# Minibinder design against a Hyphomicrobiales DUF4087 domain-containing protein

A tryptophan on a strand stands out at this site on the DUF4087 domain-containing protein from Hyphomicrobiales. Two methionines and an isoleucine add nonpolar surface, and several acidic residues contribute negative charge.

Target sequence, possibly a single domain: MKYRIATAVMTATLVVATSASAAENRCGWIENPTPANWWLQDADNTWTIMTQGDDAGEVEGMELISDLSEHDYVKTNGNYGYACACMSVETDGKDRITKILSFRQLKLARCRADKALKLPG

Starting 75-residue, three-helix minibinder: SIEEKERARLEEIRALLVELHGLVQQAMNEGATEALYEKIVEAMAKIKVLLMKSISPEGEELFKIYKVLERQAEQ

A model of the two together, with the target as the first chain:
Amino acid sequence: MKYRIATAVMTATLVVATSASAAENRCGWIENPTPANWWLQDADNTWTIMTQGDDAGEVEGMELISDLSEHDYVKTNGNYGYACACMSVETDGKDRITKILSFRQLKLARCRADKALKLPG
Amino acid sequence: SIEEKERARLEEIRALLVELHGLVQQAMNEGATEALYEKIVEAMAKIKVLLMKSISPEGEELFKIYKVLERQAEQ
Repeated sequence: MKYRIATAVMTATLVVATSASAAENRCGWIENPTPANWWLQDADNTWTIMTQGDDAGEVEGMELISDLSEHDYVKTNGNYGYACACMSVETDGKDRITKILSFRQLKLARCRADKALKLPG
Repeated sequence: SIEEKERARLEEIRALLVELHGLVQQAMNEGATEALYEKIVEAMAKIKVLLMKSISPEGEELFKIYKVLERQAEQ
């Protein structure tokens, strides 16, 4: 009985996952519950924008995020809390937003009506 | 350390706030050229990002100062 080895030469071309992705429109809860901690919770994921002590300062376009407290938002502590927003972003394809291209704060009702979103914490 | 990074961040914020204040005063006194406007916008963006990274009560106080200057710049 001859053994056949299918030589799938898996080229060890390790594809280092390059992070350049197309801009994505993502809408959901923009959350800033504590200093320097920012997330976007949409229907697909909870995306990390910034966390304390991590290299969180590497996201581009943070200045595009509005001052949430000047618009329709939920206050949780001081000026911290969450709001509803749509953003144009680039991600790492996994769990981080790496670039913000645009930001639009929405009425809270928009996210509350979206059954695909989890309730914000 | 995290504390040393925050201290440096606060010093940078303070320096940029002084710069922004001067730019806004110049615009109010002499009128804003396109070049002056671009400097104001750039300074404001830098300050905002640094403030969003700040983790201390001092940063929160500097944010209040920034908001005053931001309102003046929008006039």

All structures and outcomes here come from computer prediction, not from an assay. Each candidate makes substitutions in the baseline, the best binder so far.

## 1. p.Lys48Thr, p.Arg71His

In the binder's helix 2, Lys48 hydrogen-bonds to the backbone of target Glu63 and Ile65, while Arg71 in helix 3 grazes target Glu70. The predicted effect is much weaker binding. No reliable pose emerges, possibly because threonine is too short to reach that backbone.

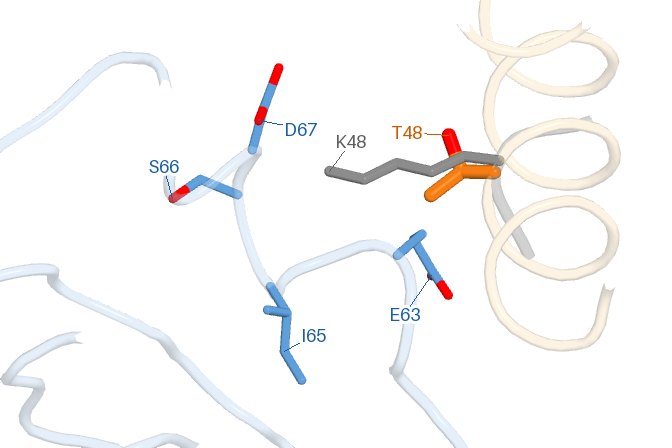
p.Lys48Thr, old side chain gray and new orange, with target Glu63, Ile65, Ser66 and Asp67 in blue. Each close-up shows one of several predicted models, with close polar atoms joined by dashes; the discussion ignores those that don't recur across predictions.

## 2. p.Ile55Val, p.Glu60Gly, p.Phe63Tyr

The binder's loop residue Ile55 rests against target Gln52. In helix 3, Glu60 hydrogen-bonds to target Tyr80, and Phe63 brushes target Asp67 and Asn79. These substitutions shift predicted binding unfavorably. Val55 keeps its contact and Tyr63 gains a hydrogen bond to target Asp67, but Gly60 loses its bond and may loosen the helix.

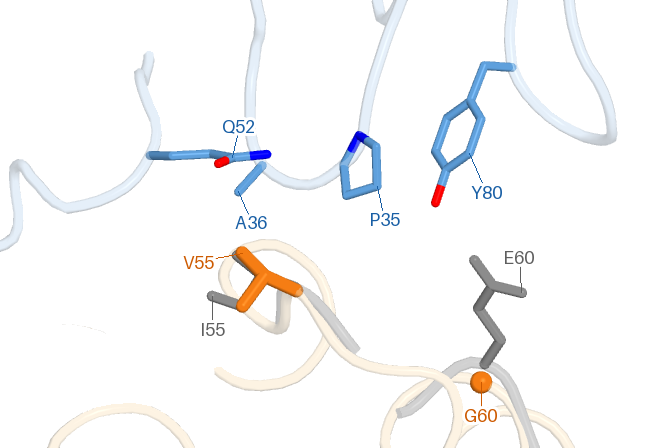
p.Ile55Val and p.Glu60Gly with target Pro35, Ala36, Gln52 and Tyr80.

## 3. p.Glu38Ala, p.Phe63Lys

Binder Glu38, in helix 2, has no lasting target contact, and Phe63 skims target Asp67 and Asn79. Predicted affinity comes out ahead, making this the baseline. Ala38 stays free and Lys63 only grazes target Asp67. Elsewhere, binder Lys5 now lies against target Asp55, and Val49 against target Met62. Both substitutions make the binder more positive, which may suit this acidic site.

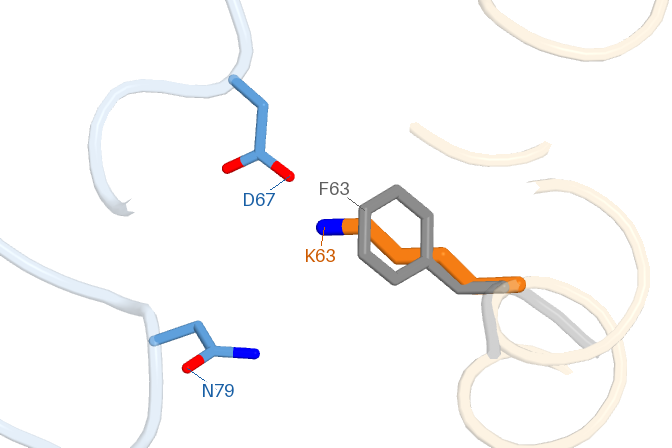
p.Phe63Lys with target Asp67 and Asn79.

## 4. p.Lys53Arg, p.Ile55Lys

Binder Lys53, in helix 2, lies against target Met50 and forms a salt bridge with target Glu58, while Ile55 meets target Gln52. The candidate is expected to lose much of its affinity. It has no dependable placement. Arginine preserves the charge, so its broader tip or the loss of nonpolar packing at 55 may be responsible.

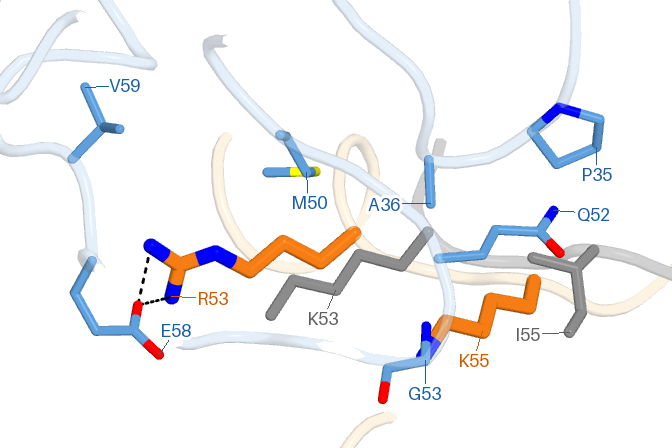
p.Lys53Arg and p.Ile55Lys with target residues including Met50, Gln52 and Glu58.

## 5. p.Lys5Arg, p.Met52Gln

Binder Lys5, in helix 1, forms a salt bridge with target Asp55. Met52, in helix 2, nestles against target Trp38, Met62 and Ile65. The candidate is modelled as a far weaker binder than the baseline. The pose changes, and neither new residue holds a contact. Glutamine's polar amide probably suits the hydrophobic patch poorly, though its effect is not isolated.

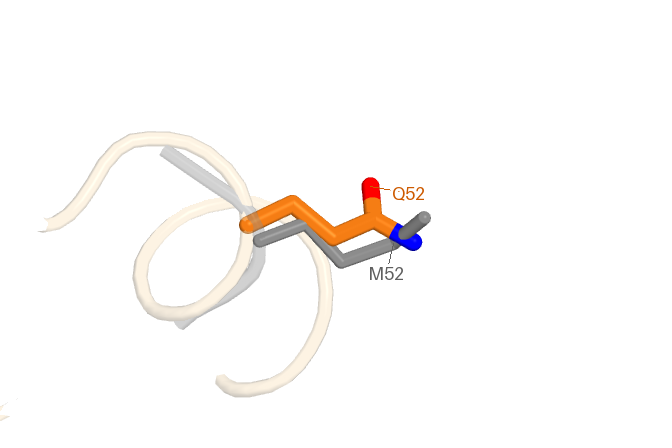
p.Met52Gln, with the old binder laid onto the new pose and no target residue close enough to draw.

## 6. p.Ala45Leu, p.Lys48Gly, p.Ile55Val

In helix 2, binder Ala45 and Lys48 sit against target Glu63, with the lysine also bonding to the target backbone. Ile55 touches target Gln52. This candidate is predicted to bind far less avidly. Its position is uncertain. Glycine removes the lysine's bonding group and tends to destabilize helices, a plausible part of the loss.

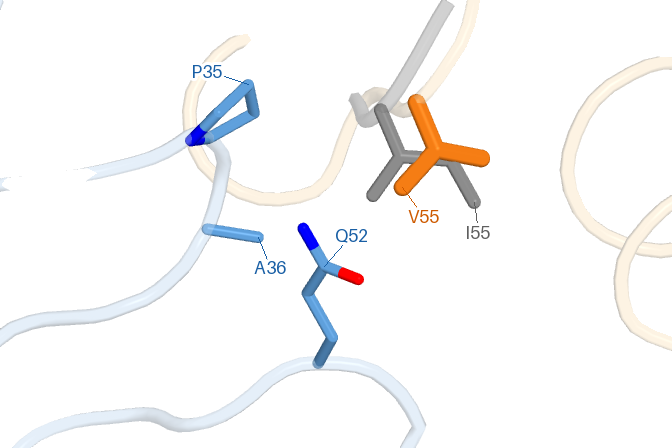
p.Ile55Val, laid onto the earlier pose, with target Pro35, Ala36 and Gln52.

## 7. p.Lys5Ala, p.Glu60Ile

Binder Lys5 pairs with target Asp55, and Glu60 with target Tyr80. The computed effect is that binding gets much weaker. No convincing complex forms. Neither new side chain can make a salt bridge or hydrogen bond, so either loss could matter.

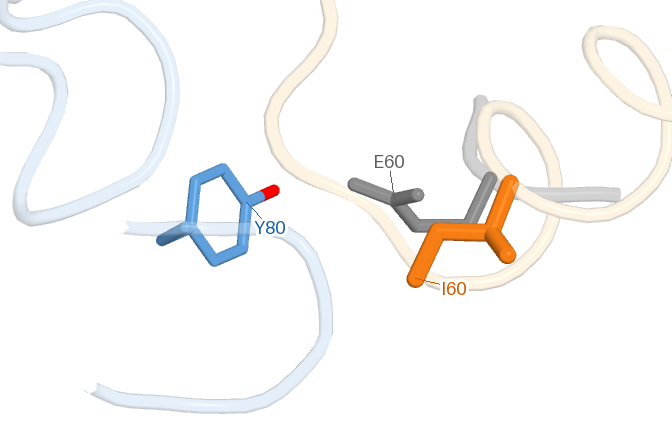
p.Glu60Ile with target Tyr80.

## 8. p.Ser54Thr, p.Arg71Ala

The binder's loop residue Ser54 lightly touches target Pro35 and Ala36, as Arg71 does target Glu70. Placed in the baseline, the pair shifts modelled binding unfavorably. Thr54 keeps its faint contacts, while Ala71 has none. Branching may strain the loop, or the lost positive charge may reduce attraction.

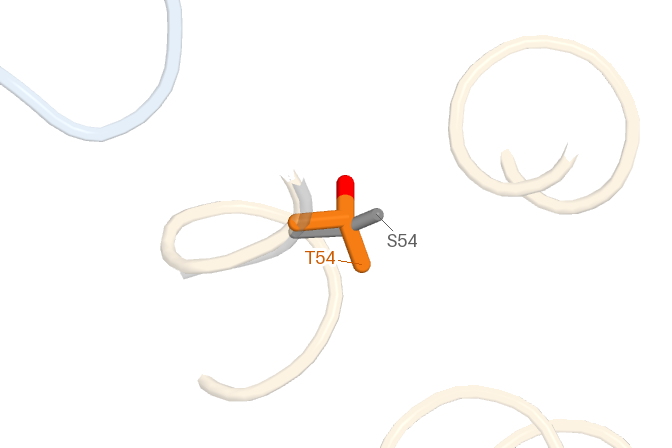
p.Ser54Thr, with no target residue near enough to draw.

## 9. p.Lys5Asn, p.Val49Lys, p.Ser54Ile

Binder Val49, in helix 2, presses against target Met62 and Glu63. Lys5 pairs with target Asp55, and Ser54 skims target Pro35 and Ala36. Computed affinity comes out far behind the baseline. No trustworthy pose remains. A long, charged lysine may fit poorly where valine sat, although any of the three could contribute.

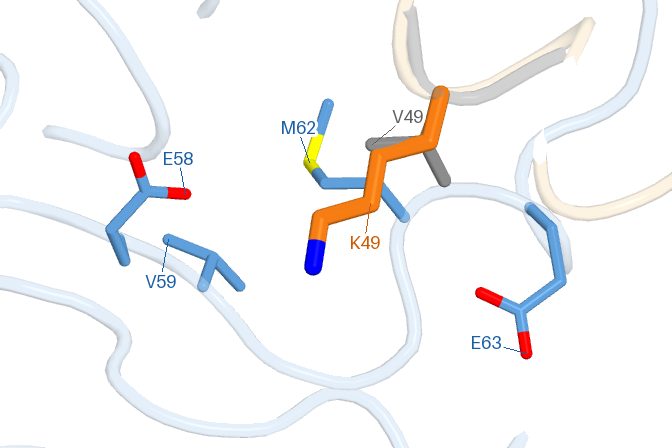
p.Val49Lys, laid onto the earlier pose, with target Glu58, Val59, Met62 and Glu63.

## 10. p.Lys5Tyr, p.Met52Ile, p.Lys53Tyr

Binder Lys5 and Lys53 form salt bridges with target Asp55 and Glu58, respectively, and Met52 covers the target's Trp38 patch. The candidate is predicted to lose affinity heavily. Its placement is unresolved. Tyrosines cannot replace the salt bridges, and branched isoleucine may lack methionine's flexible reach.

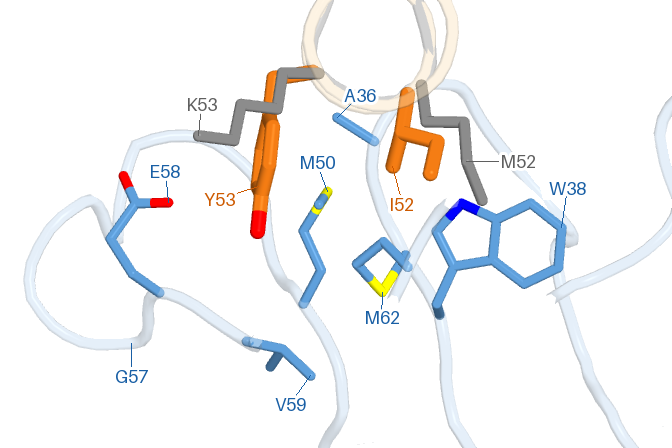
p.Met52Ile and p.Lys53Tyr, laid onto the earlier pose, with target residues including Trp38, Met50, Glu58 and Met62.

## 11. p.Glu11Ala, p.Tyr37Glu, p.Gln75Asn

Binder Glu11 in helix 1, Tyr37 in helix 2 and the terminal Gln75 make no persistent target contact. The candidate is a stronger predicted binder and becomes the baseline. The new residues do not engage the target either, so contacts leave the gain unexplained.

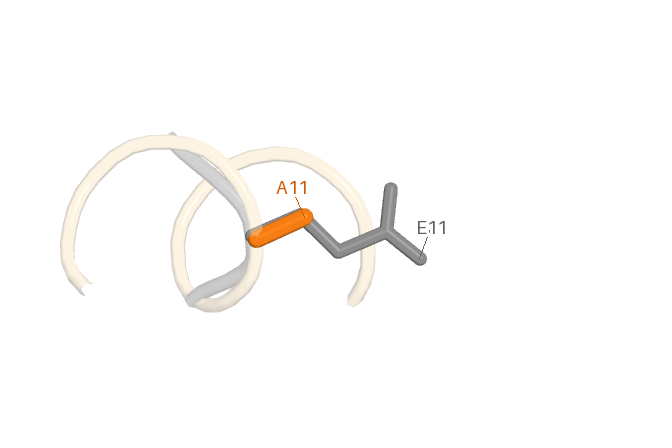
p.Glu11Ala, with no target residue within drawing range.

## 12. p.Ser54Val, p.Ile55Gln

In the binder's loop, Ser54 brushes target Pro35 and Ala36, and Ile55 leans on target Gln52. The candidate is expected to bind far less avidly than the baseline. Both new residues keep the same partners, so contacts alone do not explain the drop. The loop's shape may depend on a small, unbranched residue followed by a nonpolar one.

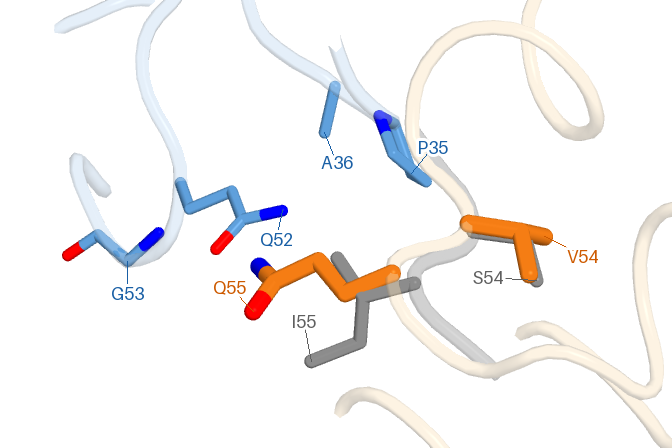
p.Ile55Gln and p.Ser54Val with target Pro35, Ala36, Gln52 and Gly53.

## 13. p.Lys5Asn, p.Ala45Tyr, p.Val49Arg

Binder Lys5 pairs with target Asp55, Ala45 meets target Glu63, and Val49 meets target Met62 and Glu63. The expected effect is much weaker binding. The binder cannot be placed reliably. Two large side chains one helical turn apart may crowd the interface, on top of the lost salt bridge.

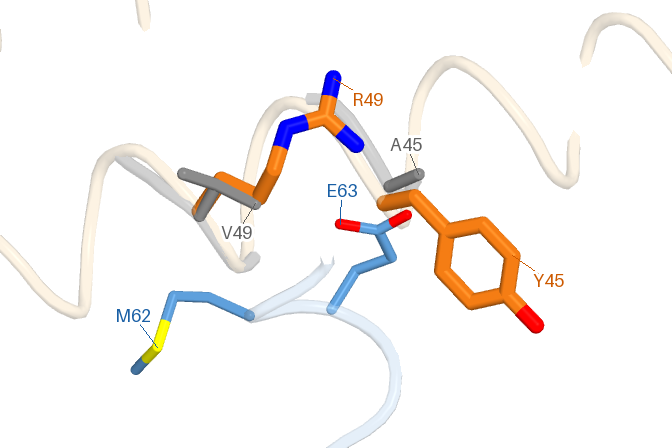
p.Ala45Tyr and p.Val49Arg, laid onto the earlier pose, with target Met62 and Glu63.

## 14. p.Arg7Lys, p.Ile47Thr

Binder Arg7 in helix 1 and Ile47 in helix 2 have no regular partner on the target. The substitutions shift predicted binding favorably, and both join the baseline. Lys7 and Thr47 also lack partners, so the contacts offer no explanation.

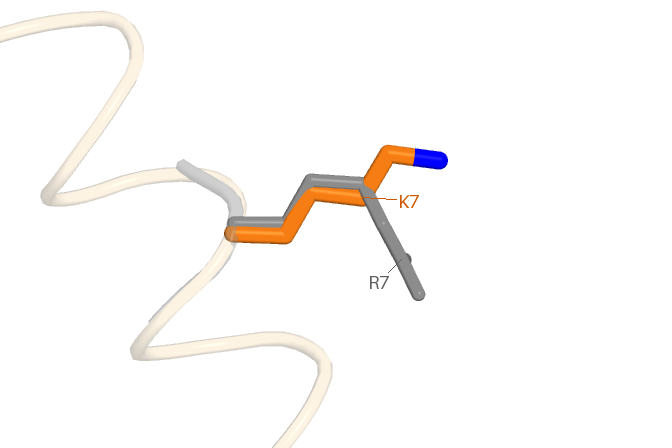
p.Arg7Lys, with no target residue close enough to show.

## 15. p.Ile2Phe, p.Lys48Ser

Binder Ile2, in helix 1, holds no target contact, whereas Lys48 bonds to the backbone of target Glu63 and Ile65. Modelled affinity comes out far behind. As with threonine and glycine at 48, no reliable pose survives. This repetition suggests that lysine's reach and amino group matter, although it is never replaced alone.

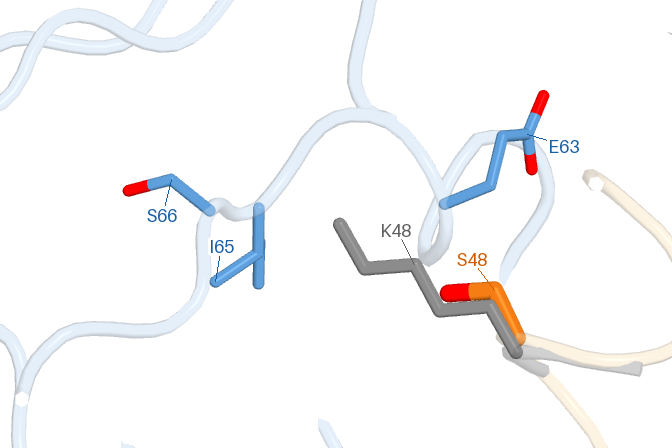
p.Lys48Ser with target Glu63, Ile65 and Ser66.

## 16. p.Ala45Arg, p.Val49Ala

Binder Ala45 and Val49 both rest against target Glu63. The candidate is predicted to lose affinity. Arg45 adds a salt bridge to that glutamate, but Ala49 scarcely reaches it. A long side chain can apparently fit at 45, at least beside alanine, yet the lost valine packing may outweigh the new charge pair.

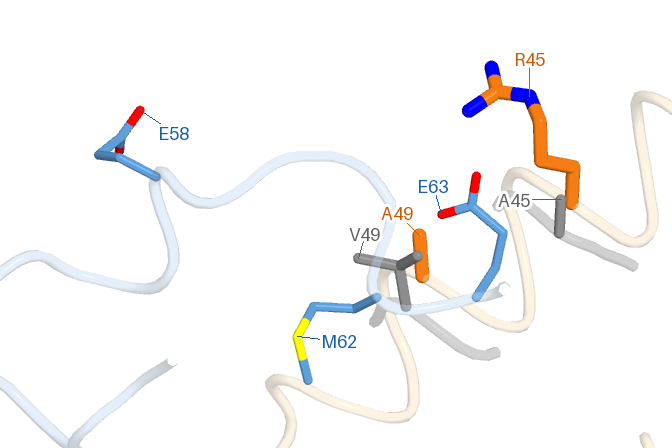
p.Ala45Arg and p.Val49Ala with target Glu58, Met62 and Glu63.

## The resulting design

Candidate 14 is the best overall, with a confidently modelled interface and far better predicted binding than the start. It carries p.Arg7Lys, p.Glu11Ala, p.Tyr37Glu, p.Glu38Ala, p.Ile47Thr, p.Phe63Lys and p.Gln75Asn.

Final sequence: SIEEKEKARLAEIRALLVELHGLVQQAMNEGATEALEAKIVEAMAKTKVLLMKSISPEGEELKKIYKVLERQAEN

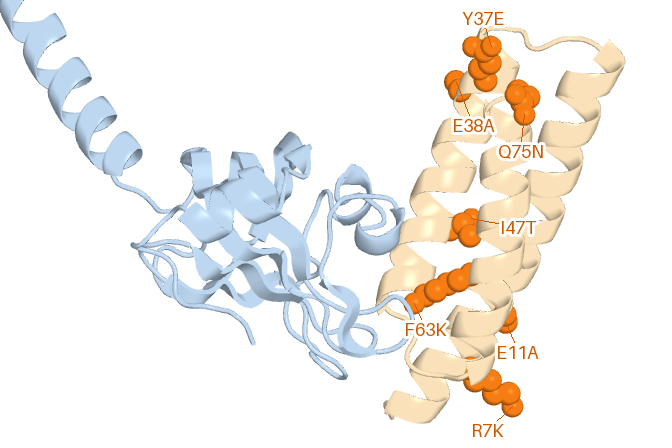
The final complex, target pale blue and binder pale orange, with side chains that differ from the start as orange spheres.

## What this target wants from a binder

The predictions favor an interface carried by helix 2: lysine at 48 for the backbone of target Glu63 and Ile65, flexible nonpolar methionine at 52 for target Trp38, Met62 and Ile65, and lysine at 53 for target Met50 and Glu58. Compact Ala45 and Val49 complete that face.

Around it, they favor keeping binder Ser54, nonpolar Ile55 against target Gln52, and Glu60 as a hydrogen-bond partner for target Tyr80. Binder Lys67 bridges to target Asp67 and Glu70, while the binder's own Glu70 sits near the like charge of target Glu70. Neither binder position is tested.

Because substitutions always come in groups, individual preferences remain inferences. The predictions disfavor shortening residue 48, placing long charged side chains at 49, putting branched ones at 54, and replacing Met52, Ile55 or Glu60. Every predicted gain comes from changing positions with little or no target contact while preserving the central residues.